# Interface edits in a minibinder against a HmuY-like protein

The starting design was a 92-residue minibinder directed at a heme-binding HmuY-like protein from Bacteroidota. All structures and changes in binding described here were computed, and none was measured in the laboratory.

Target sequence: MKKQIKWIGTLAIAAVLFSACEKDDAPVAIDKTNDGTFKVFTEGNVTTVQNLIADTIIGLNPMGIPYGTGKFTFFSLENKRLVASTDSATNNWDIAFRGTTILTNSGTSGPGNGGAFVQVGTFDALTTISNDSTFRVDAAPNYAIPTGSGRGWYNYDGPNNLVTPLPGRIMVIRTANGKYAKLEISSYYKKAITPSISASDDEKLRNQRYYNFRFTYQPDGSKNF

Starting design: MELKDKDGNELYEVWGYFYNKKGERVDFEADVYLKDGKLKLYDKSKFSFSNKELDTEENRKILKKLLEKILDELLKEYKKYIYPIIRLPLEE

Modelled complex:
Amino acid sequence: MKKQIKWIGTLAIAAVLFSACEKDDAPVAIDKTNDGTFKVFTEGNVTTVQNLIADTIIGLNPMGIPYGTGKFTFFSLENKRLVASTDSATNNWDIAFRGTTILTNSGTSGPGNGGAFVQVGTFDALTTISNDSTFRVDAAPNYAIPTGSGRGWYNYDGPNNLVTPLPGRIMVIRTANGKYAKLEISSYYKKAITPSISASDDEKLRNQRYYNFRFTYQPDGSKNF
Amino acid sequence: MELKDKDGNELYEVWGYFYNKKGERVDFEADVYLKDGKLKLYDKSKFSFSNKELDTEENRKILKKLLEKILDELLKEYKKYIYPIIRLPLEE
Repeated sequence: MKKQIKWIGTLAIAAVLFSACEKDDAPVAIDKTNDGTFKVFTEGNVTTVQNLIADTIIGLNPMGIPYGTGKFTFFSLENKRLVASTDSATNNWDIAFRGTTILTNSGTSGPGNGGAFVQVGTFDALTTISNDSTFRVDAAPNYAIPTGSGRGWYNYDGPNNLVTPLPGRIMVIRTANGKYAKLEISSYYKKAITPSISASDDEKLRNQRYYNFRFTYQPDGSKNF
Repeated sequence: MELKDKDGNELYEVWGYFYNKKGERVDFEADVYLKDGKLKLYDKSKFSFSNKELDTEENRKILKKLLEKILDELLKEYKKYIYPIIRLPLEE
């Protein structure tokens, strides 16, 4: 009756190497934050981000337990693009992603004037941030956007090993430079396709840690959207 | 970037499940920290549960006890890697 450490099915690491014969000025390795599925586009005042990689699984340890690099993916809401991890100690990023954890550029996570809170409602209905709203800052392990199933943006269905956005959870973000955005996550899976309940754990794990979301950034610094 | 708490301790997550005395499957997430070469638990408020109906003081006490029994072994598995999450079956 004793259960061993749950073995998640074998996950082959697909590392795409460019020519090993080239000099040091050749591409070193494929950037794990963009596997060719990443996309950012804006329609009106809404920006859509697809397939932002948030530390996908790269291998199994000797016990067969999957692991990632432990690195965050950094994103600028203002500039609508990825930010190199070497800029993590700057104001150049607004949010960062690793697995289910989302950081703001604030407090223990960065030098910025950032923060967040979670608003219950719909993305479209949030047209003004109340002046009575309190932005939390990151104070690890207590982040502005809480970790834990049901506490922040996601629900974890443990028996089925699925992570899904909680309906009606809008992340209201203060950026590193003290401006505002609203953000709604639609999926934690590649191509925004949540695996079926009956899919293998291997399939579920291979497709997770791809953030799909939309946001509106207010460049004028007001609390209006 | 390494996540550290306000005291400079490295942070880790444990995701797992156990069966309680009623035979219910309890799936959890727990924050742990590394201090003085050992993994340690924050207080029970840093536990979260997949099924909110199973977020009970009894299940939190069971989880704390089970995690305390296994942290030294988990450290051996984590030592070379920064793991975001593992799904551990815990047993009494």

Binder strands and adjoining loops lay against the target around P141 and G148–P159. The binder's C-terminal region reached target I65, Y67, D201 and R209. Each trial edited the working design, the best found up to that point.

## Trial 1: E77K and I85Y

Predicted binding strength with E77K and I85Y was about level with the working design. Charge reversal at helical binder position 77 removed its contact with target M63, while loop residue 85 went from grazing target R209 to resting against it. The pose shifted, and neither edit was kept.

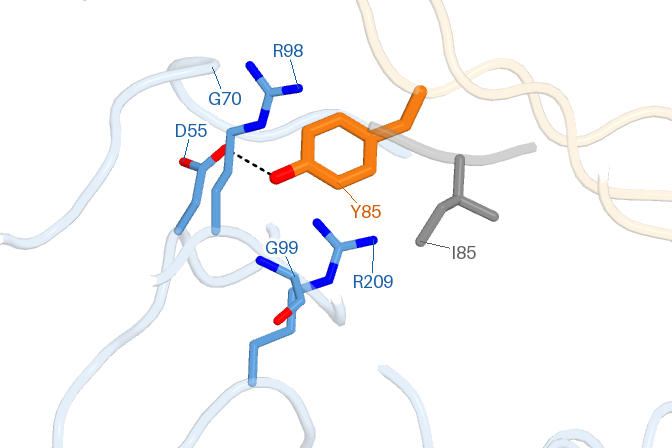
I85Y near target R98 and R209, with the old side chain gray, the new one orange and target residues blue. Throughout, dashed lines are the polar contacts of just the one model drawn; some don't hold up in repeat predictions, and the text doesn't count them.

## Trial 2: Y83E

Against the working design, Y83E ranked far lower for predicted binding. The binder's loop tyrosine had only brushed target P66 and Y67, yet glutamate left no reliable placement. A negative charge may suit this largely nonpolar patch poorly.

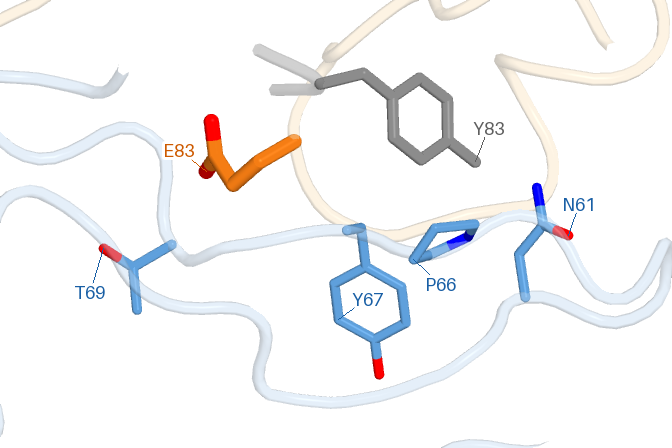
Y83E laid onto the earlier pose, near target P66 and Y67.

## Trial 3: Y19W and I82S

The computed outcome for Y19W with I82S was a large loss. Binder strand position 19 had no stable target contact with either ring, and loop position 82 stayed marginal as serine. The pose moved, separating binder E29 from its packing on target Y154 and binder K46 from target P141. Neither edit could be singled out.

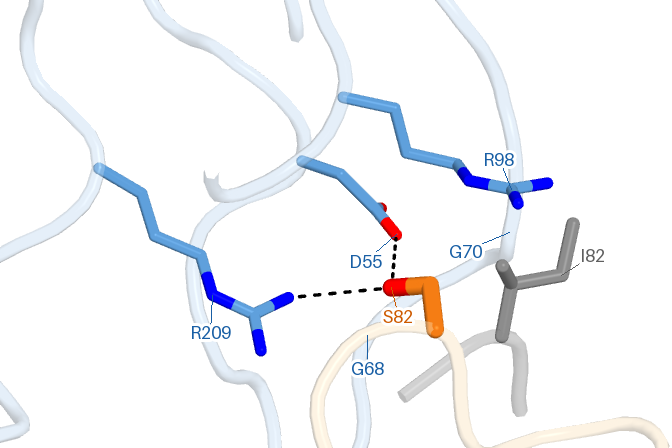
I82S near target G68, G70 and R209, with the old binder laid onto the new pose.

## Trial 4: S50L and I86V

The S50L and I86V variant was predicted to bind much more loosely than the working design, and its position was uncertain. Among these binder loop residues, S50 had hydrogen-bonded to the backbone of target Y156 and G158, which leucine's side chain cannot do. Valine shortened a side chain that had met target I65. Either could have contributed.

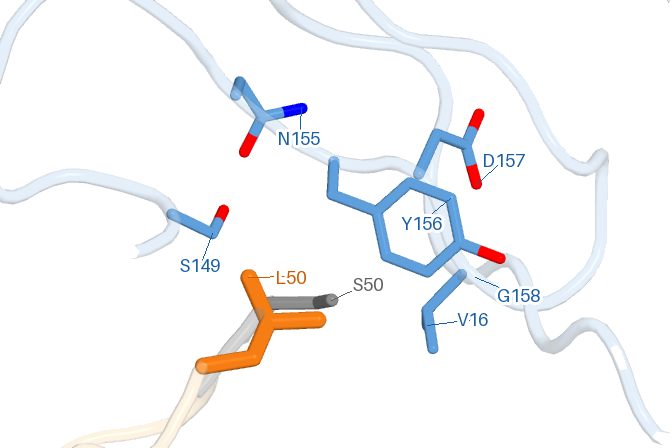
S50L near target Y156 and G158.

## Trial 5: E29L

E29L strongly disfavored binding in the model, leaving no dependable pose. On the binder's second strand, E29 had hydrogen-bonded to target Y154 and the S149 backbone. Leucine cannot accept such bonds, which probably explained the loss.

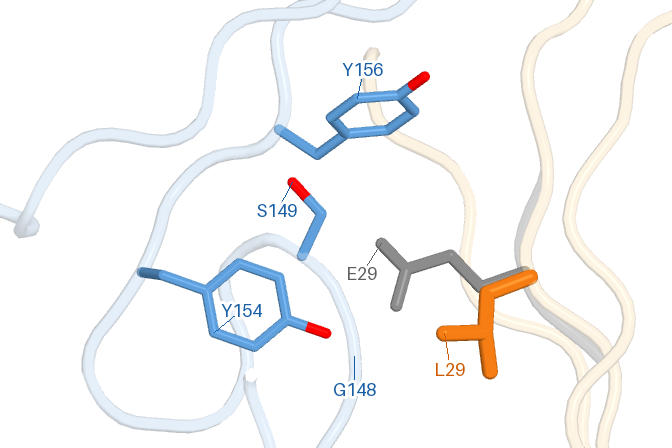
E29L laid onto the earlier pose, near target S149 and Y154.

## Trial 6: Y42F

With Y42F in place, the binder was expected to bind far worse and could not be placed with confidence. Binder loop residue Y42 had rested on target P141. Only its hydroxyl was removed, and that ring contact did not explain so large an effect.

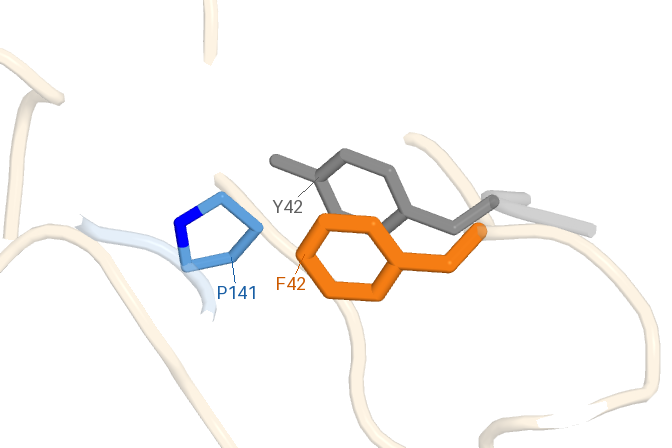
Y42F beside target P141.

## Trial 7: D5N and K46R

Predicted binding with D5N and K46R was far below that of the working design. Binder loop residue 5 still skimmed target A140 and P141, and arginine at strand position 46 kept lysine's hydrogen bonds to target N142 and the P141 backbone. Binder S50 and P89 lost packing against target Y156 and I5, respectively, but the edited sites offered no clear explanation.

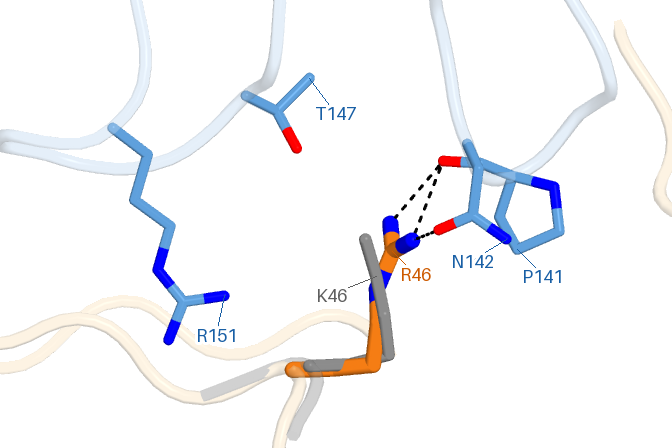
K46R near target P141 and N142.

## Trial 8: K46I and I85Y

K46I with I85Y ranked above the working design for predicted binding, and both edits were carried forward. Binder I46 gave up lysine's hydrogen bonds but kept nonpolar contact with target P141. The broad ring of binder Y85 settled among target I57, P66, Y67 and R209. Binder R60 also no longer lay near the like charge of target R151. Since I85Y had brought no gain alongside E77K, and neither edit was tried alone, the credit belonged to the pair.

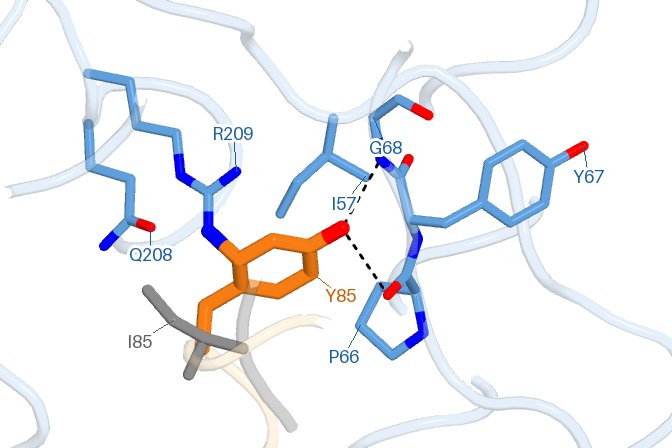
I85Y near target I57, P66, Y67 and R209.

## Trial 9: D27N

The modelled result of D27N was a large loss, with no trustworthy pose. Binder strand residue D27 had lain against target G158. Asparagine is similar in size, so the charge may have mattered, although no salt bridge accounted for it.

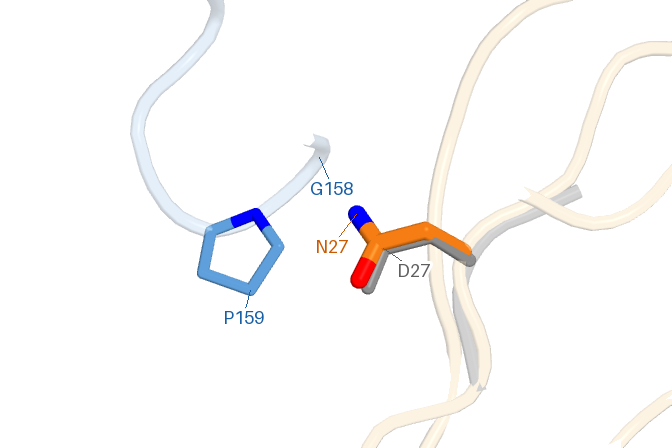
D27N near target G158 and P159.

## Trial 10: Y83I

In predicted binding, Y83I was about indistinguishable from the working design and was not kept. Binder Y83 by then contacted target Y67 and G70, whereas isoleucine met target I65. Together with Y83E, this suggested that the site tolerated a nonpolar replacement better than an acidic one.

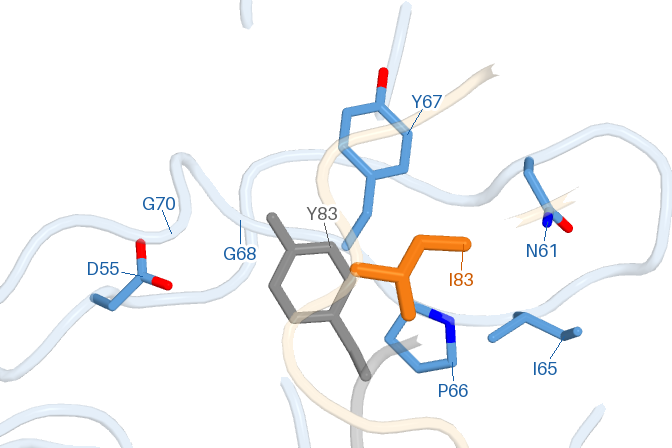
Y83I near target I65, Y67 and G70.

## Trial 11: R25Y and R87Q

Together, R25Y and R87Q heavily disfavored modelled binding, and the arrangement of the complex became uncertain. Binder strand residues R25 and R87 had contacted target P159 and N161, respectively. Both edits removed a long, positive side chain, and their effects could not be separated.

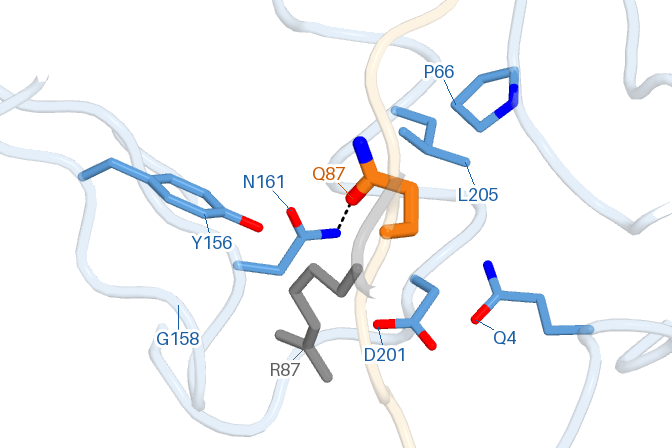
R87Q near target N161 and D201.

## Trial 12: S48M

Carrying S48M, the binder was predicted to bind much worse. On its fourth strand, S48 had sat against target G148 and hydrogen-bonded to the S149 backbone. Methionine held no lasting contact, and the shifted binder lost packing at target P141, Y154 and G158. The longer side chain probably did not fit there.

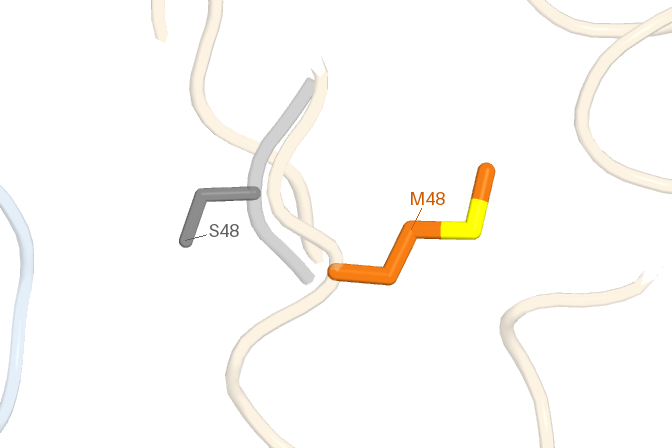
S48M with the old binder laid onto the new pose, with no target residue close enough to draw.

## Trial 13: I82P

Predicted binding strength with I82P was higher than for the working design, and the edit was kept. Binder I82 had lacked a persistent contact, whereas proline nestled against target Y67 and T69. Neighboring binder Y83 gained a backbone hydrogen bond with target G68. Proline may have held the loop in a suitable shape, outweighing losses that included the hydrogen bond from binder S48.

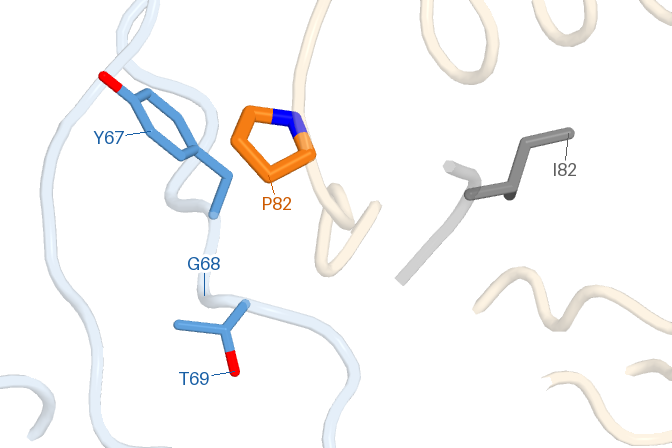
I82P near target Y67, G68 and T69, with the old binder laid onto the new pose.

## Trial 14: D31Q and Y81L

D31Q with Y81L ranked below the working design for predicted binding. Binder strand residue Q31 added a hydrogen bond to the target P141 backbone, and loop residue L81 still met target N61 and Y67. The contacts did not explain the decline, though leucine offers less surface than tyrosine.

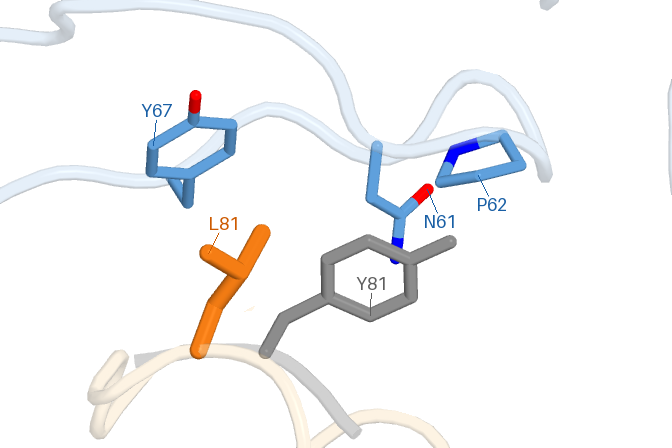
Y81L near target N61 and Y67.

## Trial 15: W15Y

The computed outcome for W15Y was a loss. On the binder's first strand, W15 had spanned target T100, Y154 and Y156, while tyrosine only grazed T100. Binder E29 also lost its hydrogen bond to the target S149 backbone. The smaller ring probably could not fill this aromatic site.

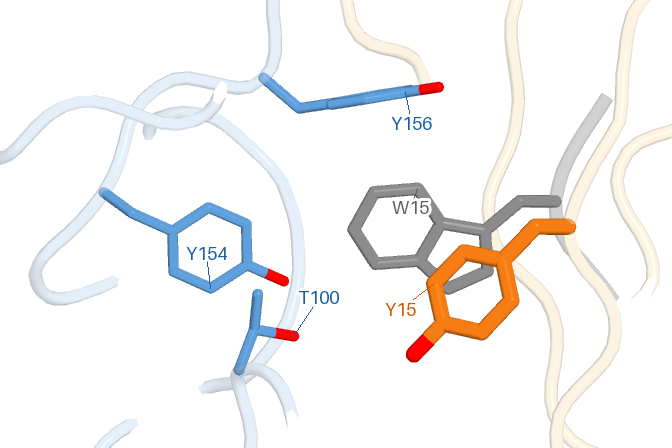
W15Y near target T100, Y154 and Y156.

## Final design

The best design came from trial 13 and carried K46I, I82P and I85Y. It ranked far above the start for predicted binding, with a confidently modelled interface.

Final sequence: MELKDKDGNELYEVWGYFYNKKGERVDFEADVYLKDGKLKLYDKSIFSFSNKELDTEENRKILKKLLEKILDELLKEYKKYPYPYIRLPLEE

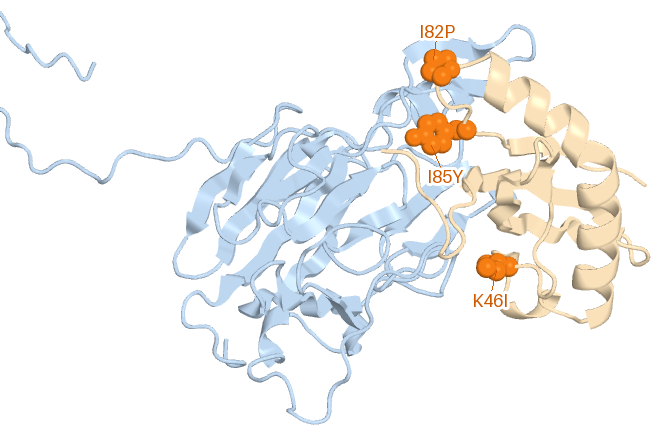
The final complex, with the target pale blue, the binder pale orange and the changed side chains as orange spheres.

## What the predictions favored

Near target G148–G158, the predictions favored a large aromatic at binder position 15, a hydrogen-bonding glutamate at 29, aspartate at 27 and a small serine at 48. Around target P141, they favored tyrosine at binder 42 and, paired with Y85, isoleucine at 46. Along target P66–G70, they favored proline at binder 82, an uncharged, bulky residue at 83 and tyrosine at 85.

Binder S50 and R87, the latter forming a salt bridge with target D201 in the final model, appeared worth retaining, although each was changed only in a paired edit. The changes to avoid were an acid at binder 83, bulk at 48, a nonpolar residue at 29 and a smaller ring at 15. Even the conservative D27N and Y42F carried large predicted costs.